Scientist: The target is a type II toxin-antitoxin system RelE/ParE family toxin from Eubacteriales.

Target sequence: MTYKIKYLPLAVQDLNDIARYLSGFYPKTARRVLKEMREKITKLGDTPRMCEVYALDPTYRKLVADQYLVFYHVNENIKVVEIHRVLRGSWNLPQYLE

Starting minibinder sequence: MKKFLKELKKILKKIKKKAKKSTKAKELEKLQKKGAKLFNEFAEQLRKNPSSEEERDETTKVLFMILDVDDDVEKRIEKAKKAEKKNQ

Co-folded model of the target and the binder:
Amino acid sequence: MTYKIKYLPLAVQDLNDIARYLSGFYPKTARRVLKEMREKITKLGDTPRMCEVYALDPTYRKLVADQYLVFYHVNENIKVVEIHRVLRGSWNLPQYLE
Amino acid sequence: MKKFLKELKKILKKIKKKAKKSTKAKELEKLQKKGAKLFNEFAEQLRKNPSSEEERDETTKVLFMILDVDDDVEKRIEKAKKAEKKNQ
Repeated sequence: MTYKIKYLPLAVQDLNDIARYLSGFYPKTARRVLKEMREKITKLGDTPRMCEVYALDPTYRKLVADQYLVFYHVNENIKVVEIHRVLRGSWNLPQYLE
Repeated sequence: MKKFLKELKKILKKIKKKAKKSTKAKELEKLQKKGAKLFNEFAEQLRKNPSSEEERDETTKVLFMILDVDDDVEKRIEKAKKAEKKNQ
């Protein structure tokens, strides 16, 4: 059974910000990072619980994609992987996850 | 931004169609470069005109279409190069 992937508004904004930022300096890197990230997010549809639970807020699971972390919820009731944020691993993450 | 995204989708569909018909690595590499140019144009447009809240979902769909086409063309290049290497 494959779960659907849903990008929430802040995750959409995060992706657009990443595309804008990286493309200004490193367009080949931007495409590679975004392509790898999307591939990993798509695989969550088949294995939604393969990534570890985020210790500071266990309602999230954390997918690592290059220098970025993808924070998501698994909604079992409707079989959806909800992508909440895409943040840099070096950030102070709790302030971005509310 | 709506008109730009619609035109981009049209071009991406043409690239995908041409890639399906090609078995030559050089032809596919030209399509890959065209796709890379579209990504740069898309990103430049985002820098000039940040997406409104209403446009965010469509912008992300187009971003993913660009990445999907790039992945498809890249896989076809790899296949074409393997076939050409066997003929050496």

Colleague: All structures and effects here are computed predictions, with no confirmation by experiment.

Scientist: What's A36E likely to do to binding?

Colleague: Likely enhance it. Ala36, on the binder's second helix, only grazes target Arg31. Glutamate lies against that arginine and forms a salt bridge, so added reach and complementary charge probably explain the gain. This mutant becomes the running best.

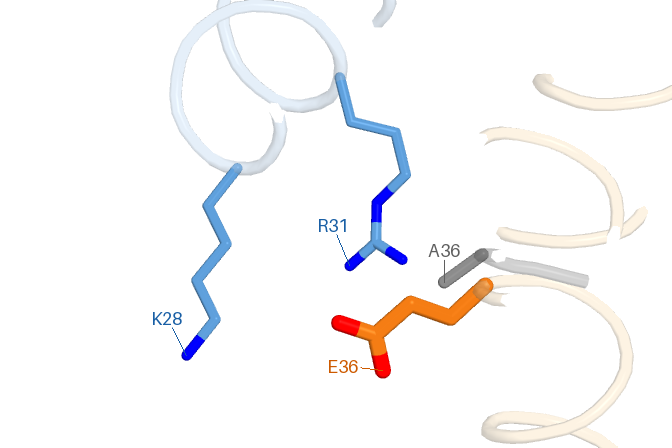
A36E beside target Lys28 and Arg31, with the old side chain gray, the new one orange and target residues blue. Throughout, dashed lines are the polar contacts of just the one model drawn; a bond that most other predictions lack is treated as absent in the text.

Scientist: Would ordering L46F give me a better binder than I have now?

Colleague: No, it's predicted to be worse. Leu46, on the binder's second helix, rests against target Arg20, whereas phenylalanine meets target Asn16 instead. The ring may fit poorly where leucine sits, so leucine stays.

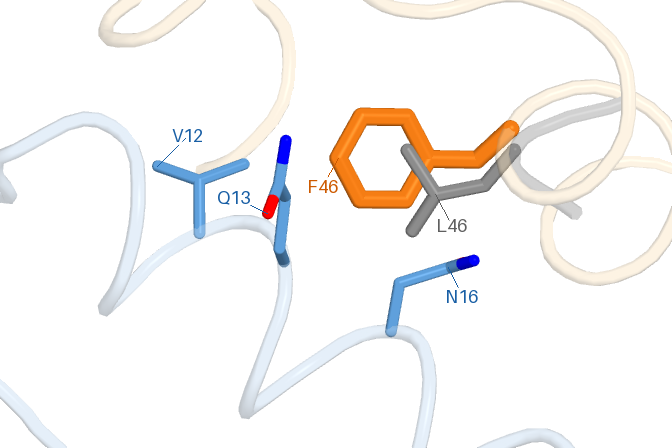
L46F near target Val12, Gln13 and Asn16, with the old binder laid onto the new pose.

Scientist: Imagine the running best with only D71E changed. How would its affinity compare?

Colleague: Predicted affinity is comparable. Asp71, on the binder's third helix, hardly reaches target Lys35. Glutamate forms a salt bridge with it but also presses against the target's negative Glu39. Attraction and repulsion may cancel, and the swap isn't kept.

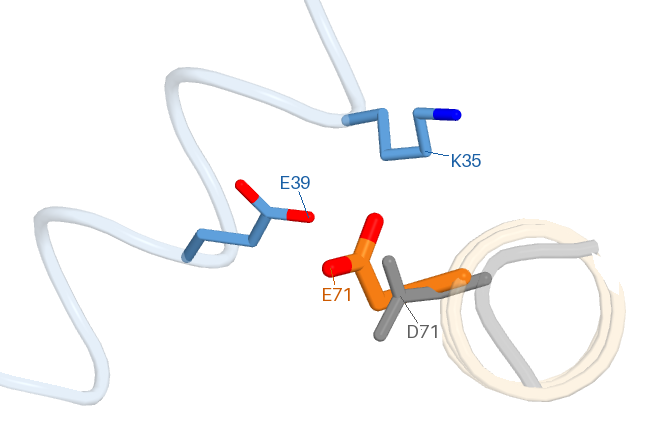
D71E with target Lys35 and Glu39.

Scientist: True or false: the L67F mutant binds less tightly than the running best.

Colleague: False; modelled binding is roughly equal. Either side chain on the binder's third helix lies against target Leu34 and Lys35, suggesting room for a larger hydrophobic group. Elsewhere, binder Asp71 gains a salt bridge to target Lys35 while binder Glu36 loses its own to target Arg31. Leucine remains.

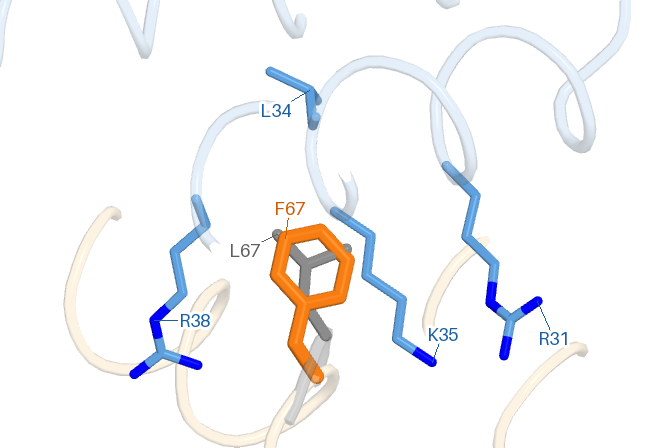
L67F among target Arg31, Leu34, Lys35 and Arg38.

Scientist: Characterise the effect of E36D on binding.

Colleague: Unfavourable: binding is predicted to suffer. The shorter aspartate preserves both the packing and the salt bridge with target Arg31, so the local contacts don't explain it. Farther off, binder Thr60 loses a hydrogen bond to target Asn16, while binder Phe64 gains a backbone one with target Arg38. Glutamate stays.

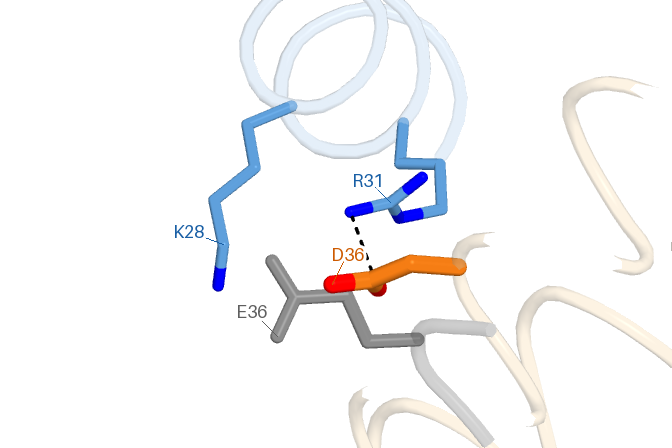
E36D beside target Lys28 and Arg31.

Scientist: What's F64P likely to do to binding?

Colleague: Likely diminish it greatly. Phe64, on the binder's third helix, nestles against target Tyr7, Leu15 and Arg38. With proline, the binder can't be placed reliably. Proline removes a broad hydrophobic surface and tends to disrupt helices, and either could matter. The swap is dropped.

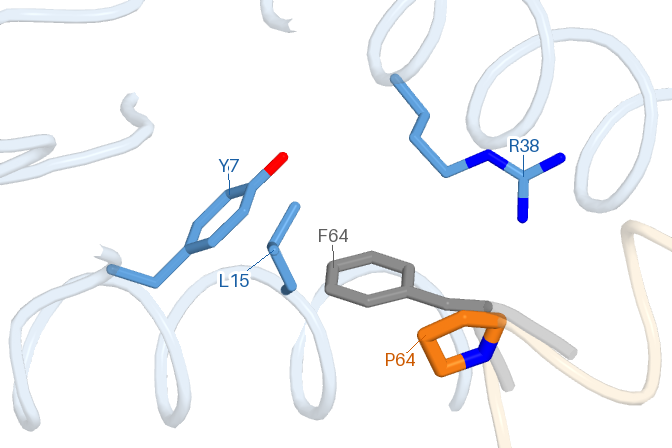
F64P with target Tyr7, Leu15 and Arg38.

Scientist: Would ordering E36R with L63W give me a better binder?

Colleague: No, a worse one is expected. Binder Arg36 puts positive charge beside target Arg31, where there was a salt bridge. On the binder's third helix, Leu63 just brushes target Ala19 and Leu34, while tryptophan contacts both, plus Leu15 and Asn16. The binder shifts, and its Phe39 leaves target Ala30, Arg31 and Leu34. Repulsion, bulk or both could be responsible; neither swap is kept.

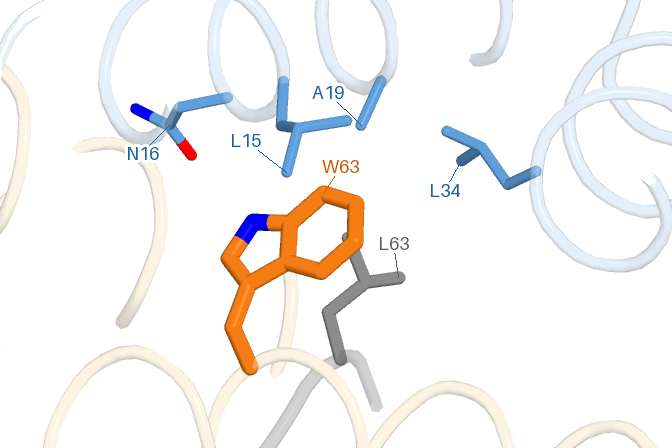
L63W among target Leu15, Asn16, Ala19 and Leu34.

Scientist: Imagine a mutant differing only by P50V and D70E. How would its affinity compare?

Colleague: Roughly unchanged, by prediction. Pro50, in a binder loop, touches target Arg20, while valine finds no lasting contact. On the third helix, lengthening binder Asp70 to glutamate moves its salt bridge from target Lys35 to Arg31, possibly an even trade. The running best stands.

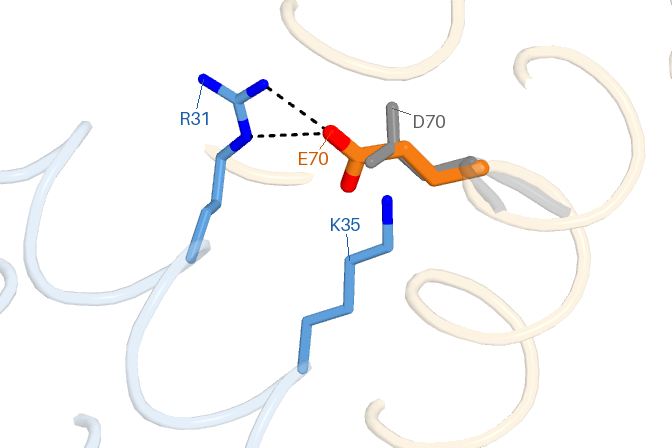
D70E with target Arg31 and Lys35.

Scientist: True or false: the mutant with F39T and F64M binds less tightly.

Colleague: True, far less tightly in the prediction. Phe39, on the binder's second helix, covers target Ala30, Arg31 and Leu34, and binder Phe64 covers target Tyr7, Leu15 and Arg38. Without the two rings, no dependable binding arrangement emerges. Lost hydrophobic packing is a plausible cause, though the swaps can't be judged separately. Both are discarded.

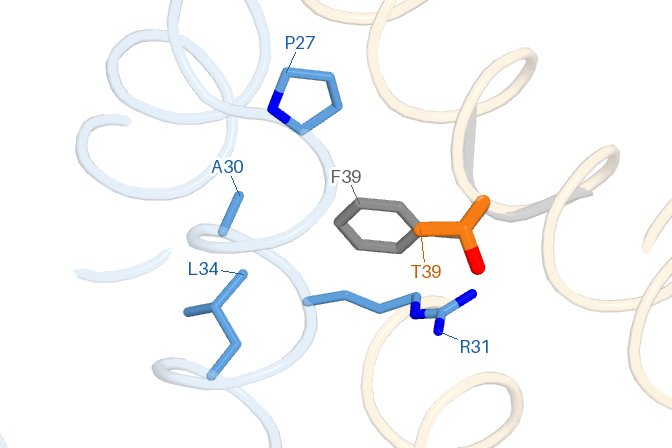
F39T near target Pro27, Ala30, Arg31 and Leu34, with the mutant laid onto the earlier design's pose.

Scientist: Characterise the effect of F64Y.

Colleague: Strongly unfavourable for predicted binding. Tyrosine still lies against target Tyr7 and Arg38, and even hydrogen-bonds to Tyr7, but gives up target Leu15. Binder Thr60 also loses its hydrogen bond to target Asn16. The hydroxyl may be too polar, or make the side chain too long, for this largely greasy patch. Phenylalanine stays.

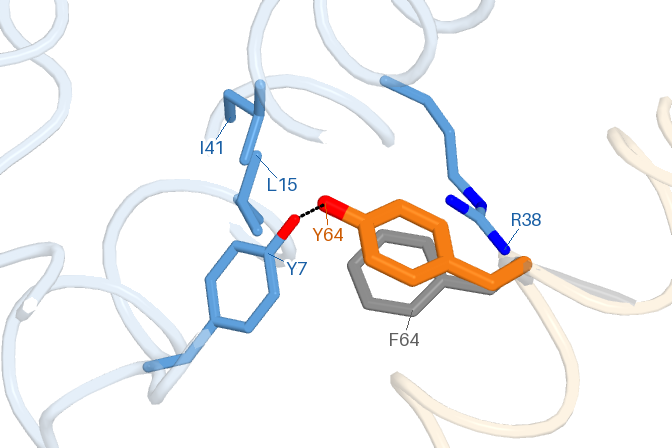
F64Y among target Tyr7, Leu15, Arg38 and Ile41.

Scientist: What are D71S and E74D together likely to do?

Colleague: Likely enhance binding greatly. Both sit on the binder's third helix. Asp71 only skims target Lys35, whereas serine touches target Glu39 and hydrogen-bonds to it. Binder Asp74 retains glutamate's salt bridge to target Lys35, and binder Leu67 adds contact with target Arg38. A neutral hydroxyl plausibly suits the neighbouring acid better than a negative charge does, but the credit belongs to the pair. Both join the running best.

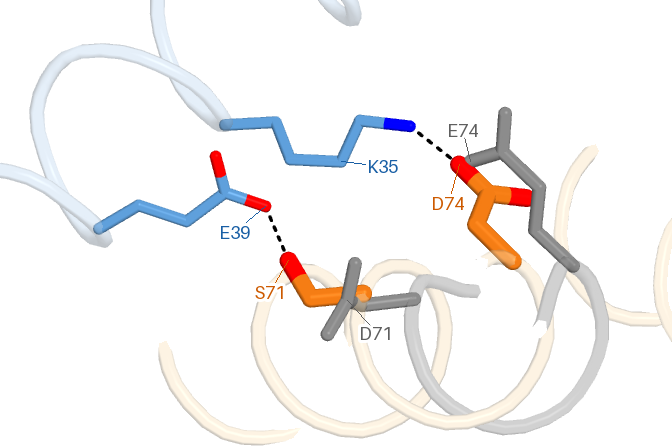
D71S and E74D with target Lys35 and Glu39.

Scientist: Would ordering Q32D give me a better binder than that?

Colleague: Yes, it's predicted to be better. Gln32, on the binder's second helix, has no consistent partner on the target. Aspartate makes a salt bridge and a backbone hydrogen bond with target Arg31, which probably accounts for the gain. Elsewhere, binder Arg47 gains a hydrogen bond to target Ser23, although binder Asp70 loses its bridge to target Lys35. The swap carries forward.

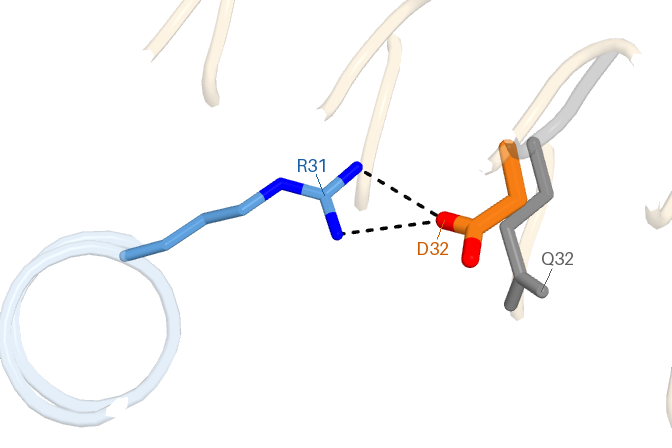
Q32D beside target Arg31.

Scientist: Imagine adding just L46Q and R47K. How would affinity compare?

Colleague: Computed affinity is lower. On the binder's second helix, Leu46 and Arg47 both lean on target Arg20, and Arg47 also contacts target Gly24 and hydrogen-bonds to Ser23. Glutamine and lysine manage only glancing contact with Arg20. Keeping the positive charge may not replace arginine's hydrogen bonding, but losing leucine could matter too. Neither swap stays.

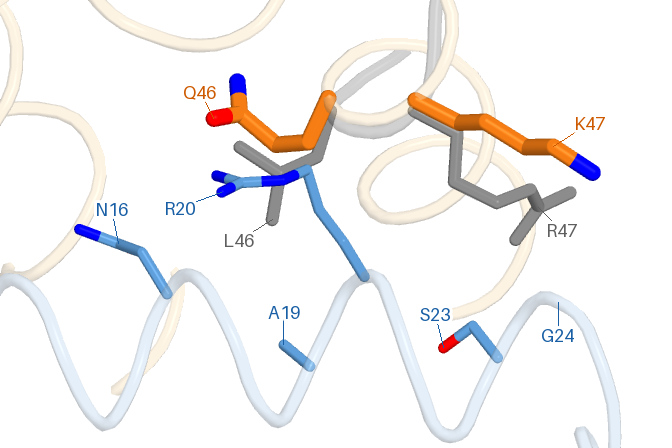
L46Q and R47K near target Asn16, Ala19, Arg20, Ser23 and Gly24.

Scientist: True or false: the F64I mutant binds less tightly than the running best.

Colleague: False; expected binding is about equal. Isoleucine holds on to target Tyr7 and Arg38 but not Leu15, and binder Asp68 gains packing against Arg38. So neither a ring nor the Leu15 contact seems essential, which points toward the hydroxyl as tyrosine's problem. The running best keeps phenylalanine.

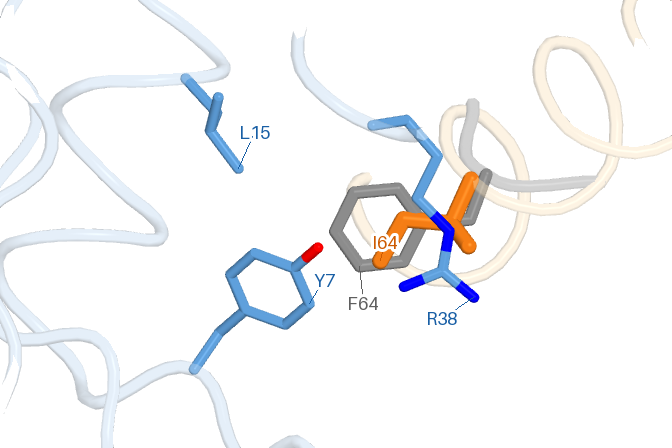
F64I with target Tyr7, Leu15 and Arg38.

Scientist: Characterise the effect of L67K.

Colleague: Very unfavourable: predicted binding suffers badly. Binder Leu67 sits against target Leu34, Lys35 and Arg38, and with lysine the binder's placement becomes uncertain. Since phenylalanine is tolerated, the likely trouble is a positive charge on a hydrophobic spot flanked by basic residues. Leucine stays.

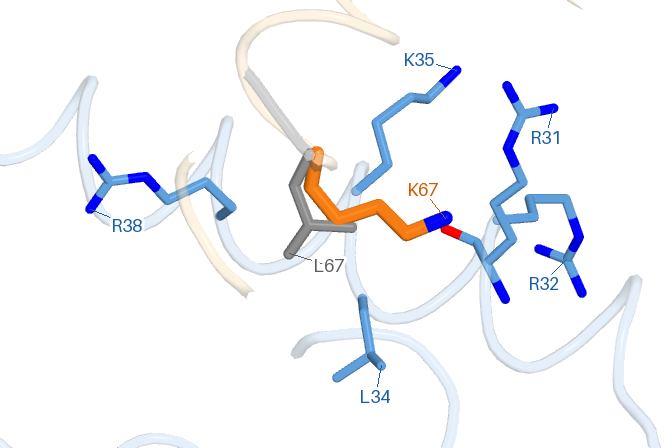
L67K near target Arg31, Arg32, Leu34, Lys35 and Arg38, with the mutant laid onto the earlier design's pose.

Scientist: What's P50I likely to do to binding?

Colleague: Likely nothing. The binder's Pro50 now only brushes target Arg20, and isoleucine makes no persistent contact. This loop position appears to contribute little, and the swap isn't adopted.

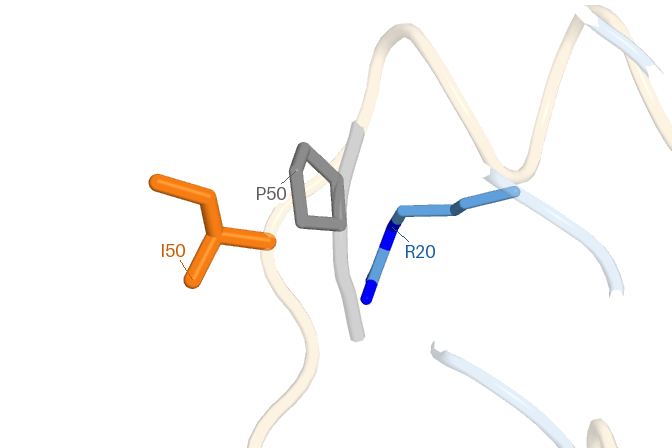
P50I near target Arg20.

Scientist: Would ordering S51P with T59V give me a better binder?

Colleague: No, the prediction is an equivalent one. The binder's Ser51, in the loop, and Thr59, on the third helix, scarcely meet target Asn16. Their replacements do likewise, with proline also grazing target Arg20. Both positions seem peripheral, and neither swap is retained.

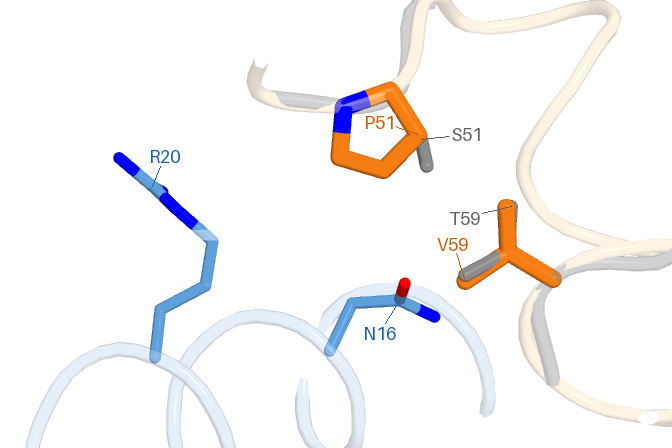
S51P and T59V near target Asn16 and Arg20.

Scientist: Imagine S51P alone. How would its affinity compare?

Colleague: Modelled affinity is comparable again. Proline, like serine, makes only faint contact with target Asn16. That argues against two opposing effects hiding in the double mutant. Serine remains.

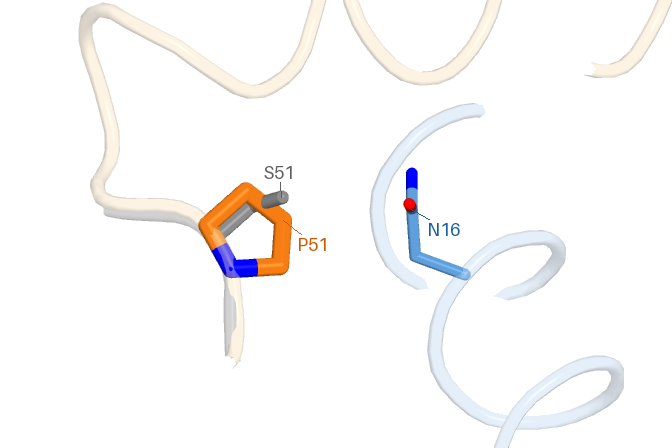
S51P near target Asn16.

Scientist: True or false: the mutant with F39Y and S71A binds less tightly.

Colleague: True, predicted binding is much weaker. Binder Tyr39 keeps the ring's contacts with target Ala30, Arg31 and Leu34 and adds a hydrogen bond to target Ser23. Meanwhile, binder Arg47 loses a hydrogen bond to that serine and its contact with target Gly24. Binder Ala71 still touches target Lys35 but cannot hydrogen-bond to Glu39. Competition for Ser23, the missing serine hydroxyl or both may be to blame. Neither swap is kept.

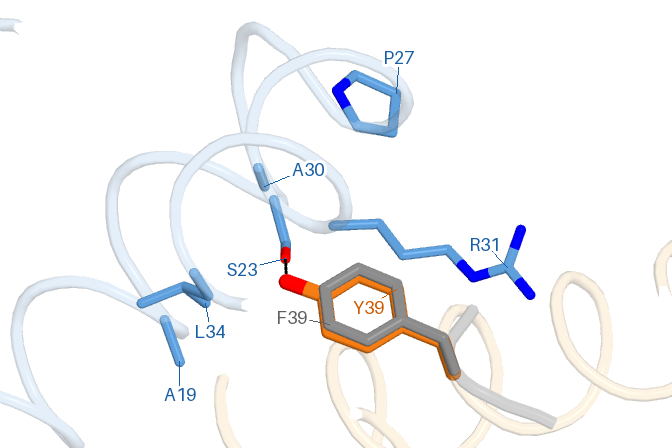
F39Y among target Ala19, Ser23, Pro27, Ala30, Arg31 and Leu34.

Scientist: Which design comes out best overall?

Colleague: The one carrying Q32D, A36E, D71S and E74D, which is predicted to bind far better than the start, with a confidently modelled interface.

Final sequence: MKKFLKELKKILKKIKKKAKKSTKAKELEKLDKKGEKLFNEFAEQLRKNPSSEEERDETTKVLFMILDVDSDVDKRIEKAKKAEKKNQ

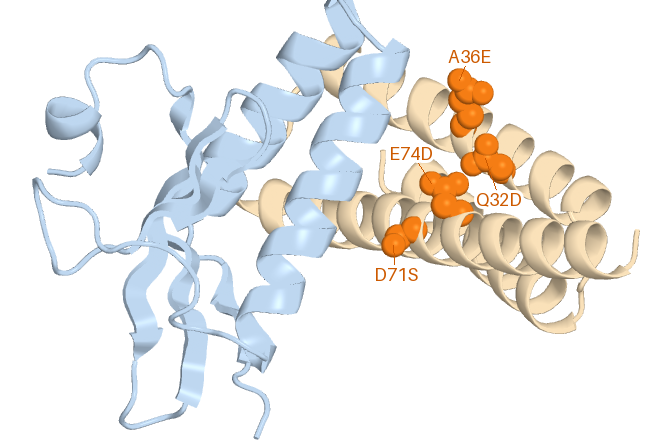
The final complex, with the target pale blue, the binder pale orange and the side chains changed from the start as orange spheres.

Scientist: So what does this target want from a binder?

Colleague: The predictions favour a nonpolar centre: binder Phe39 against target Ala30, Arg31 and Leu34, phenylalanine or isoleucine at 64 against target Tyr7 and Arg38, and leucine or phenylalanine at 67 against target Leu34 and Lys35.

Around it, they favour acids facing the target's basic residues. Binder Asp32, Glu36 and Asp70 gather at target Arg31, with glutamate preferred over aspartate at 36, and binder Asp68 pairs with target Arg38. Binder Ser71 and Asp74, favoured as a pair, meet target Glu39 and Lys35. Binder Leu46 and Arg47 are worth preserving for the target's stretch from Arg20 to Gly24, while binder positions 50, 51 and 59 appear tolerant.

The predictions disfavour proline or tyrosine at 64, lysine at 67 and phenylalanine at 46. Arginine at 36, tryptophan at 63 and polar replacements at 39 are suspect too, though only from paired swaps. Above all, they favour keeping the centre hydrophobic and placing charges and hydrogen bonds around its rim.